Engineer: What is the starting design, and how does it sit on its target?

The target is a DinB family protein from Bacteroidota: MKISFLIFIGFLSMRITAQNRVIPTFLEKWENSKNYLIAVASAMPEEKYDFRPTKREMSFGEQLLHIRENMLMLATTYFTDNPLQKENMAVAQNDKTHIILFLAEAFDQTSAIVKAIKPNDLSQEVDFFAGTKTKLQILNLMQDHVTHHRGQLIVYLNLNGIEPPKYIGW

The starting design is a 70-residue minibinder: EFNEDGLTPIERQSVQGLKDNNGPLTEDQIESFVRKLRRKAAENGGTITKDQIFAAMDEQAAEVEEDRAQ

Backbone model:
């Protein structure tokens, strides 16, 4: 009986420790993702922010604002009590300098939200348009979506003869 | 009239997913999509399943492609 109790506590401790590492691991990569995407955004000249590879594609600037909008929507919806509305995410100015500023601010706001997550909450189930997810799955999606669109934007740079920044996706 | 400020979380996520699949959307295309979602929810007692959302996304994607062909 006492041996079974110690084994149970050991399993519980390992689960709690593993969940606690998720937030610091996310935040380290999130800071690199911020710096990486800003480097990509900075490398594109202002006059090429309206460039799109095809008419089906968002422009370079639209992609950056879409990444910003998605991270704020996911972070506030699932990890705060006050989901942002569309007009609260709108930008009044869409030139290169302001897009980069607003993007940096969104990364920092998201970082602050994620820092406040209680690790035990990551197992909670939430409603998502593609079905029920855990908050851990939402957290993974936040990184995936940035990576997904950043990969596209690296191709935008190459199509314009601009050398992309060095990879820092760690 | 139509106001993106009043979208539910599921509606907002669905719009983001539609943009991820189909590229830029006009305000009219977003409105049309949200109205499809709301119609399906009303027919289902106020709730909508992921399969109904995916169906609405497919319907709207077809309309977006038609608009671009003009």
């Amino acid at each position: 009986m006492k041996i079974s109790f110690l084994i149970f506590i050991g399993f519980l401790s390992m689960r709690i420790t593993a969940q606690n590492r998720v937030i610091p691991t996310f935040l380290e990569k999130w800071e690199n993702s911020k710096n990486y995407l800003i480097a990509v955004a900075s490398a594109m000249p202002e006059e090429k922010y309206d460039f799109r590879p095809t008419k089906r594609e968002m422009s370079f600037g639209e992609q950056l604002l879409h990444i910003r909008e998605n991270m704020l929507m996911l972070a506030t919806t699932y990890f705060t009590d006050n989901p942002l509305q569309k007009e609260n995410m709108a930008v009044a100015q869409n030139d290169k300098t302001h897009i980069i500023l607003f993007l940096a601010e969104a990364f920092d706001q998201t970082s602050a939200i994620v820092k406040a997550i209680k690790p035990n909450d990551l197992s909670q189930e939430v409603d998502f348009f593609a079905g029920t997810k855990t908050k851990l799955q939402i957290l993974n999606l936040m990184q995936d979506h940035v990576t997904h669109h950043r990969g596209q934007l690296i191709v935008y740079l190459n199509l314009n003869g601009i050398e992309p920044p060095k990879y820092i996706g760690w | 009239e139509f106001n993106e400020d009043g979208l539910t979380p599921i509606e907002r996520q669905s719009v983001q997913g539609l943009k991820d699949n189909n590229g830029p959307l006009t305000e009219d295309q977003i409105e049309s999509f949200v109205r499809k979602l709301r119609r399906k929810a009303a027919e289902n007692g106020g709730t909508i399943t992921k399969d109904q959302i995916f169906a609405a996304m497919d319907e709207q994607a077809a309309e977006v492609e038609e608009d671009r062909a003009q």

Analyst: Every structure and binding outcome here is computed, not measured. The binder's first helix lies along the target's M73, Y78, F128 and F129, and its D20 hydrogen-bonds to target H66, H145 and H149. Its third helix covers target F129 and A130 and reaches R56.

Engineer: What do the binder mutations Q13→H and R68→K do together?

Analyst: Predicted binding is essentially unchanged, so the start remains the working design. H13 gives up glutamine's hydrogen bonds to target Y78 and the F129 backbone but adds contact with L74. K68 stays against target R56, hydrogen-bonding to its backbone instead of to K55.

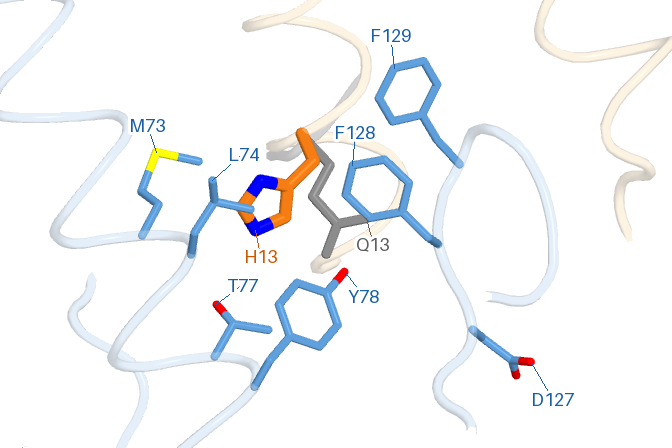
Q13→H (old side chain gray, new orange) among target residues (blue) including L74, Y78 and F129. Only one of the repeated predictions is pictured each time, with dashes for its possible hydrogen bonds; only those that persist from model to model count as bonds in the text.

Engineer: And Q16→R, in the first helix?

Analyst: It is predicted to weaken binding sharply, and the mutant cannot be placed reliably. Q16 hydrogen-bonds to target H66 and E69 and rests against M73. Arginine could in principle pair with E69, but may be too long for this space.

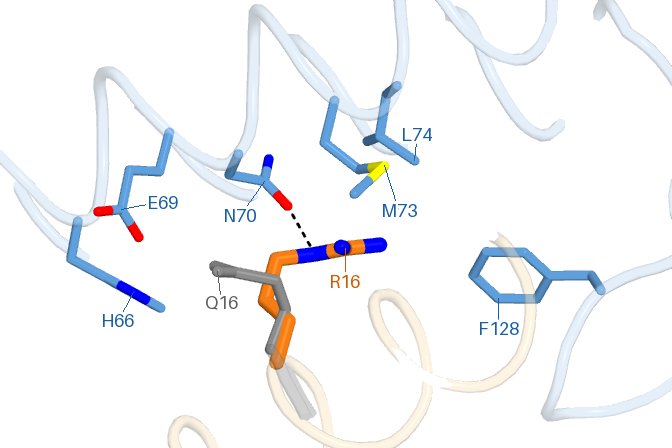
Q16→R with target H66, E69, N70 and M73.

Engineer: What about I10→K with R12→Q?

Analyst: The pair is predicted to strengthen binding and becomes the working design. K10 keeps isoleucine's contacts with target D127, F128 and F129 and adds a salt bridge to D127. Q12 stays on target M73 but lets go of Q85, while binder Q13 loses its hydrogen bonds. The salt bridge may help, but neither mutation is isolated.

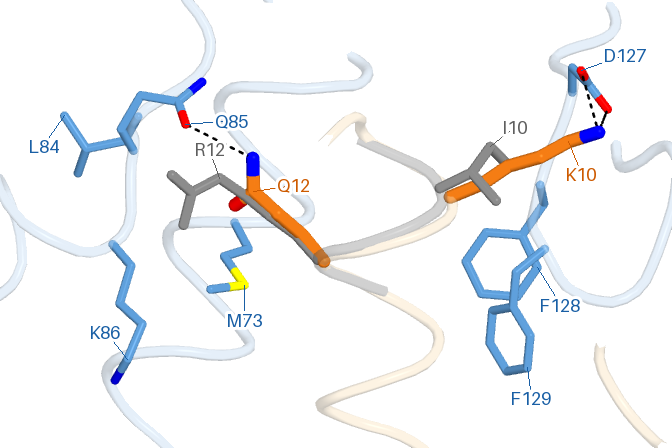
I10→K and R12→Q with target M73, Q85, D127 and F129.

Engineer: Suppose that new glutamine becomes acidic, Q12→E?

Analyst: Predicted binding weakens, so glutamine stays. E12 still touches target M73 and even gains a hydrogen bond to the K86 backbone, so the contacts don't explain the loss. Partly burying a negative charge could be the cost.

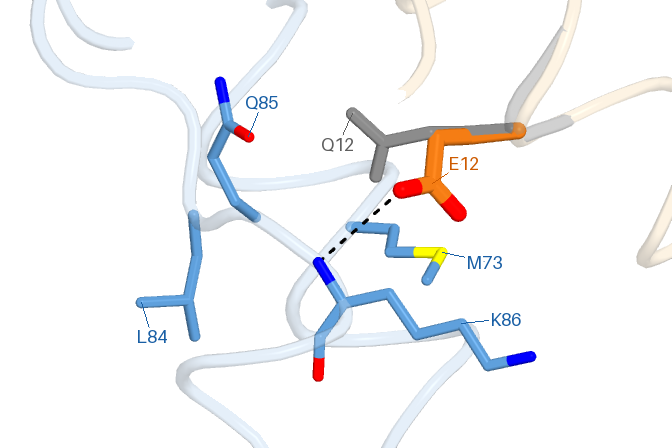
Q12→E with target M73, L84, Q85 and K86.

Engineer: What happens with G23→T, in the loop after the first helix?

Analyst: A large loss of binding is predicted. Glycine grazes target R56 and M58, threonine only R56. Elsewhere, binder Q13, S14 and K19 lose contact with target L74, F129 and M58, respectively. The loop may need a backbone shape that glycine adopts easily and branched threonine resists.

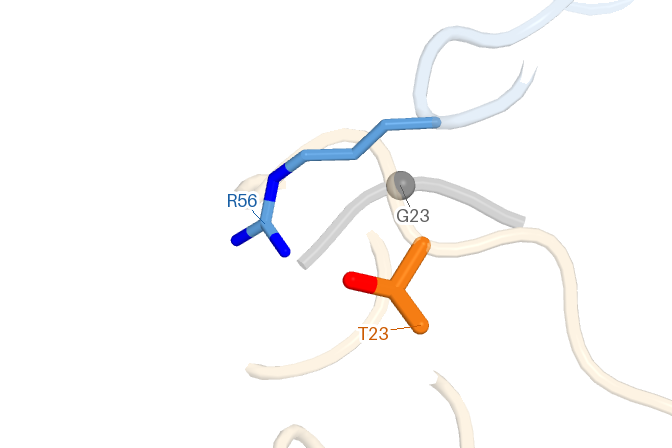
G23→T beside target R56.

Engineer: How does Q13→L fare?

Analyst: This mutation is predicted to strengthen binding, and it joins K10 and Q12 in the working design. Q13 touches target L74, F128 and F129; leucine also reaches M73 and Y78. A nonpolar side chain probably suits this hydrophobic pocket better than an amide with no hydrogen-bond partner. The gain comes despite binder K19 losing its salt bridge to target E69.

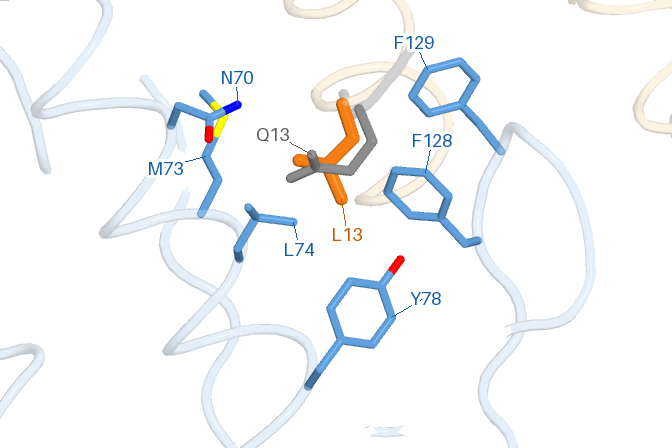
Q13→L among target M73, L74, Y78, F128 and F129.

Engineer: What about Q16→L together with K50→H?

Analyst: Binding is predicted to fall steeply, with no trustworthy placement of the binder. Leucine cannot make Q16's hydrogen bonds to target H66 and E69, and K50, in the third helix, normally lies against target A130 and G131. Either change could contribute.

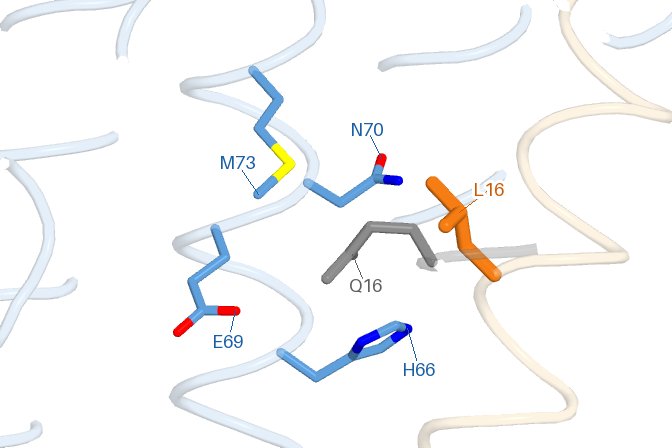
Q16→L laid onto the earlier design's pose, with target H66, E69, N70 and M73.

Engineer: And N22→Q, at the end of the first helix?

Analyst: It makes no real difference to predicted binding and is not kept. Both amides only brush target R56, so the extra length seems to find little to hold.

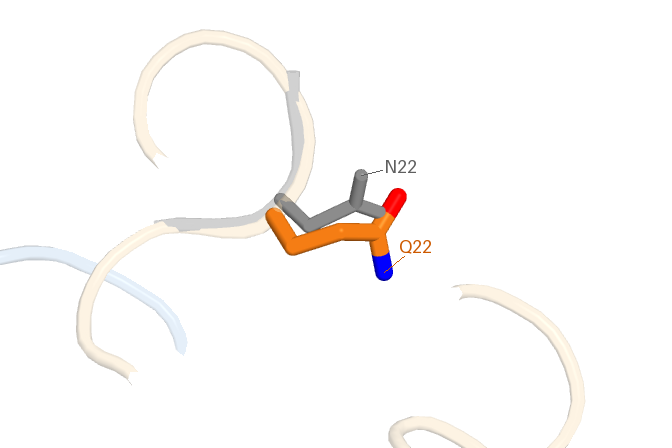
N22→Q, with no target residue close enough to draw.

Engineer: What does A62→V do in the third helix?

Analyst: Predicted binding holds level, and alanine stays. Neither side chain makes lasting contact with the target.

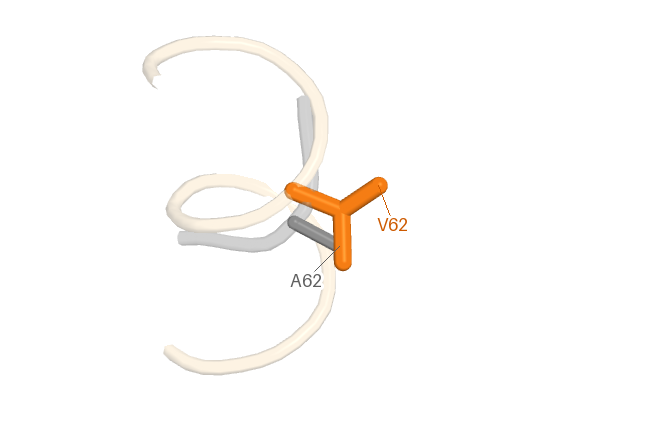
A62→V, with no target residue within drawing range.

Engineer: How about D5→N combined with Q16→L?

Analyst: The prediction is far weaker binding, without a dependable pose. Asparagine removes a negative charge near target E87, which looks harmless in principle. Leucine again removes the hydrogen bonds to target H66 and E69, making it the likelier cause.

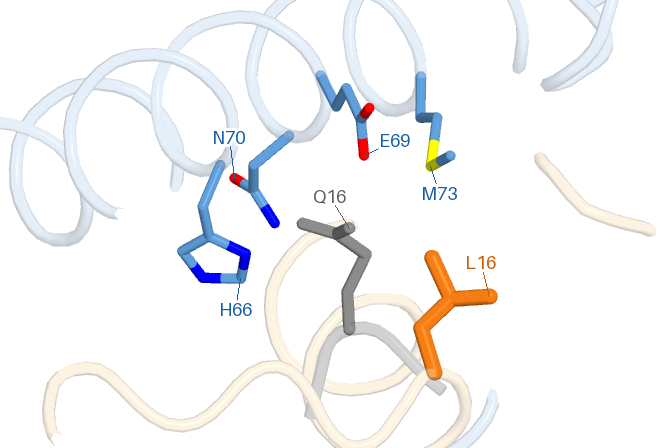
Q16→L overlaid on the earlier design's pose, beside target H66, E69, N70 and M73.

Engineer: And Q12→Y with Q16→I?

Analyst: Together they are predicted to weaken binding greatly, and the binder's position becomes uncertain. In the working design, Q12 hydrogen-bonds to the backbone of target L84 and K86. Tyrosine replaces that amide with a bulky ring, while isoleucine cannot supply Q16's hydrogen bonds. Their effects can't be separated.

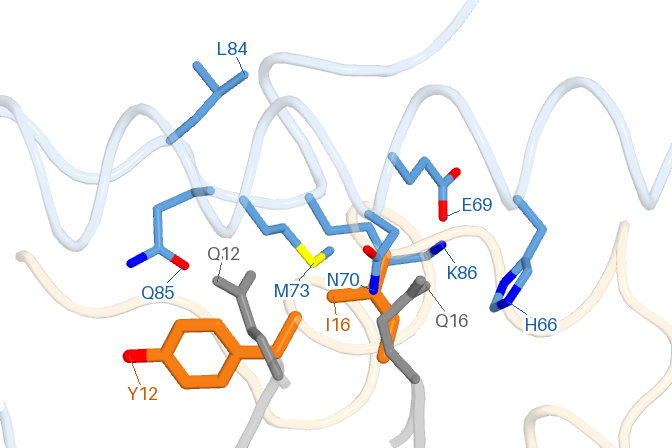
Q12→Y and Q16→I laid onto the earlier design's pose, with target H66, E69, L84 and K86.

Engineer: What comes of D20→F plus K50→A?

Analyst: Predicted binding drops drastically, and no credible complex emerges. Phenylalanine cannot reproduce D20's hydrogen bonds to target H66, H145 and H149, and may crowd those histidines. Alanine also shortens the side chain that meets target A130 and G131, so D20→F is a suspect rather than a proven cause.

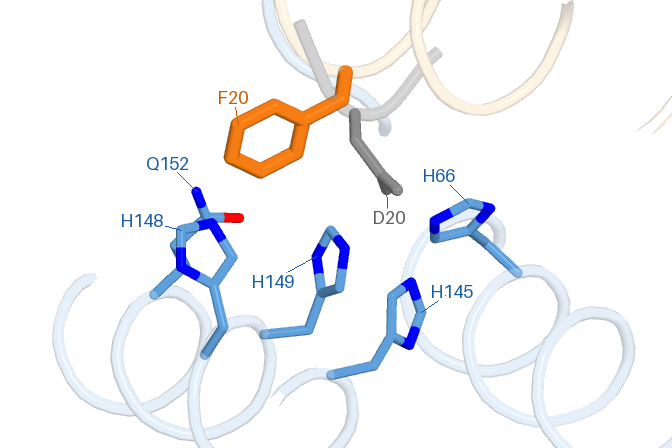
D20→F with target H66, H145, H148, H149 and Q152.

Engineer: What does D5→N do by itself?

Analyst: Binding is predicted to stay about the same, so D5 remains. Asparagine keeps the contact with target E87, removes the like-charge pairing and hydrogen-bonds to its backbone. That points to Q16→L as the damaging half of their earlier combination.

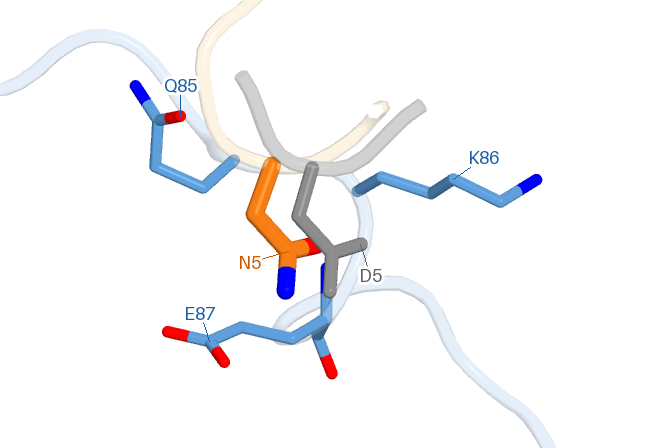
D5→N with target Q85, K86 and E87.

Engineer: And S14→L, in the first helix?

Analyst: It is predicted to weaken binding severely. Leucine touches target F129 just as serine does, but binder L13 loses target F128, and binder Q12 loses its hydrogen bonds to the L84 and K86 backbone. The extra bulk may nudge the helix out of place.

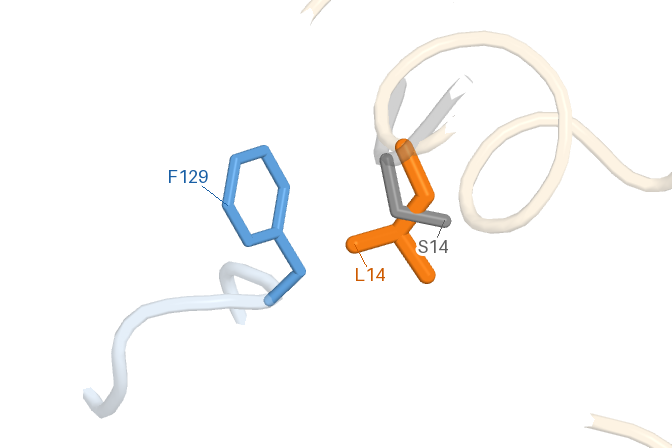
S14→L beside target F129.

Engineer: What about K19→Y and N22→E?

Analyst: The mutant is predicted to bind more weakly. Y19 keeps lysine's contact with target H66 and removes a positive charge near K86, while E22 forms a salt bridge with target R56. Both look helpful, but binder E4 and P9 lose contact with target K86 and P83. Which mutation is responsible is unclear.

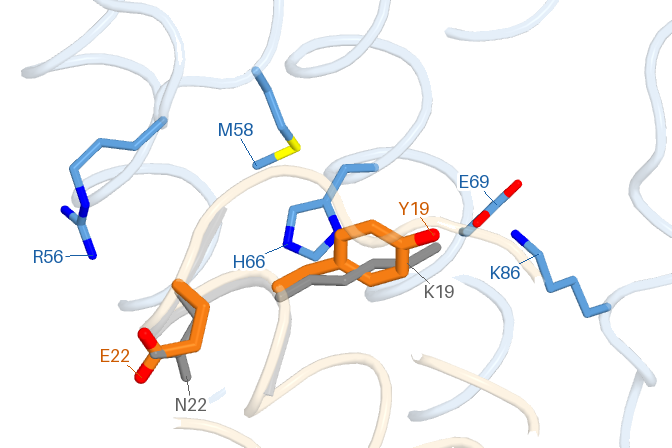
K19→Y and N22→E with target R56, H66, E69 and K86.

Engineer: How does K40→Y fare, in the second helix?

Analyst: Predicted binding is unmoved, and lysine is retained. Neither residue consistently meets the target, so the ring adds no interface.

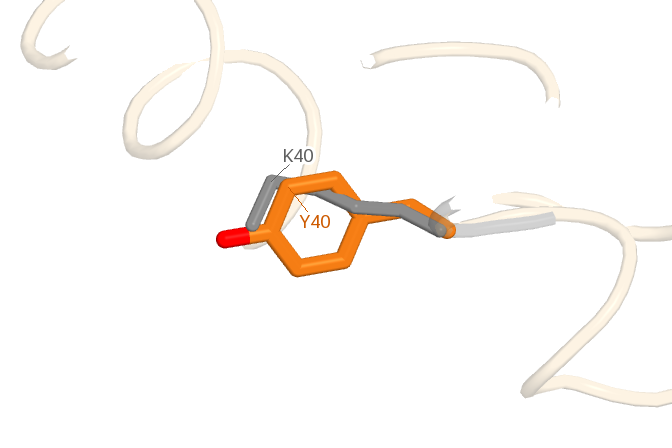
K40→Y, with no target residue near enough to show.

Engineer: Suppose Q12→R and L13→Q restore the starting residues there?

Analyst: That is predicted to weaken binding, so Q12 and L13 stay. R12 hydrogen-bonds to target Q85 in place of the L84 and K86 backbone, and Q13 loses leucine's contacts with target M73 and Y78. This fits leucine's earlier gain, though arginine's share is unknown.

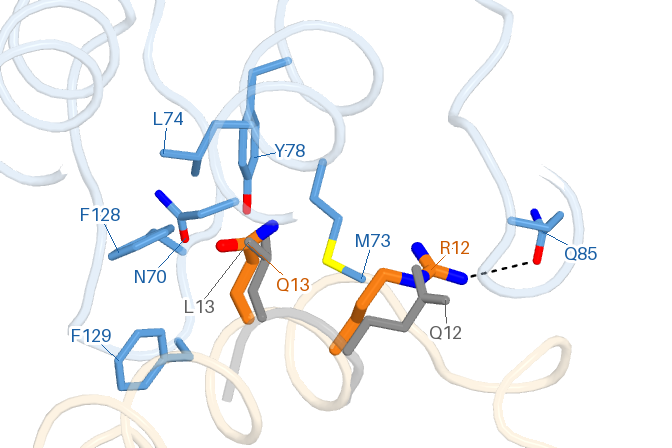
Q12→R and L13→Q with target M73, Y78, Q85 and F129.

Engineer: And E4→S, near the binder's N-terminus?

Analyst: No appreciable change in binding is predicted, and it is not adopted. Serine drops glutamate's contact with target K86, while binder E27 gains a salt bridge to that lysine, perhaps compensating.

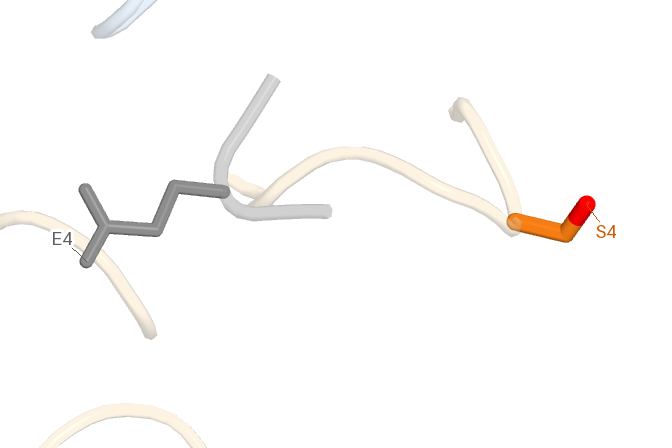
E4→S with the old binder laid onto the new pose and no target residue close enough to draw.

Engineer: What about Q12→M with K19→G?

Analyst: Much weaker binding is predicted, with no well-defined pose. Methionine lacks the amide that bonds to the backbone of target L84 and K86. Glycine gives up lysine's contact with target H66 and tends to destabilize helices. Either could matter.

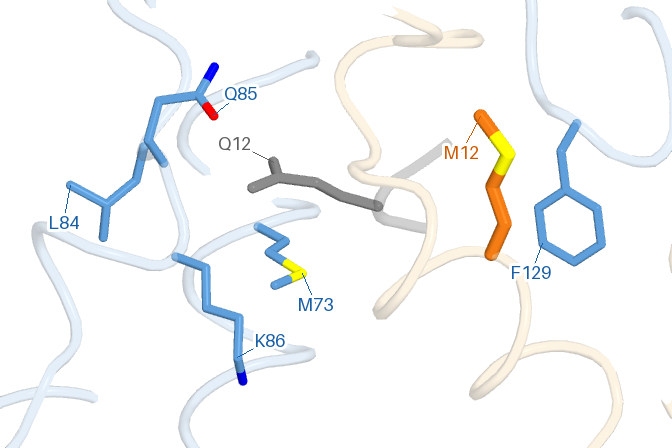
Q12→M laid onto the earlier design's pose, with target M73, L84, Q85 and K86.

Engineer: Which design comes out best overall?

Analyst: The one carrying I10→K, R12→Q and Q13→L. It is predicted to bind far more strongly than the start, with a confidently modelled interface.

Its sequence is: EFNEDGLTPKEQLSVQGLKDNNGPLTEDQIESFVRKLRRKAAENGGTITKDQIFAAMDEQAAEVEEDRAQ

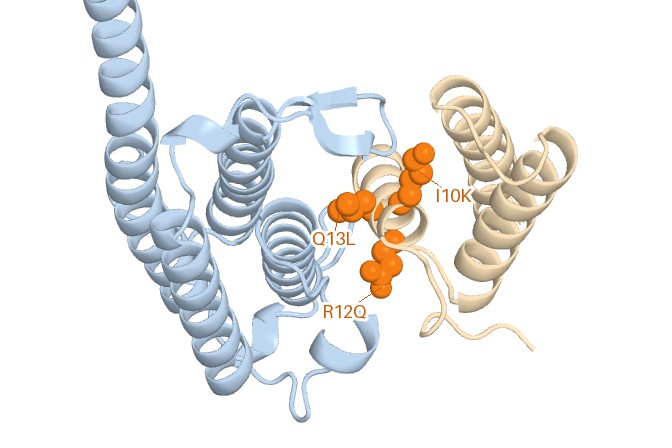
The final complex, with the target pale blue, the binder pale orange and the side chains that differ from the start as orange spheres.

Engineer: So what does this target want from a binder?

Analyst: The predictions favor a first helix that combines a hydrophobic anchor with well-placed polar groups. Leucine at binder position 13 fills the pocket of target M73, L74, Y78, F128 and F129. Glutamine at 16 bonds to target H66 and E69, and every mutant replacing it fares much worse. Aspartate at 20 meets target H66, H145 and H149, though it is only changed in a pair. Lysine at 10, opposite target D127, and neutral glutamine at 12, beside the target's L84 to K86 backbone, are favored together. From the third helix, binder K50, I53, F54 and M57 cover target F129 to G131, and E65 pairs with target R56.

On the binder, the predictions argue against arginine or hydrophobic residues at 16, glutamate at 12, a bulky leucine at 14 and threonine in place of G23. The changes at 4, 5, 40 and 62 matter little, and an added salt bridge or hydrogen bond does not by itself guarantee stronger predicted binding.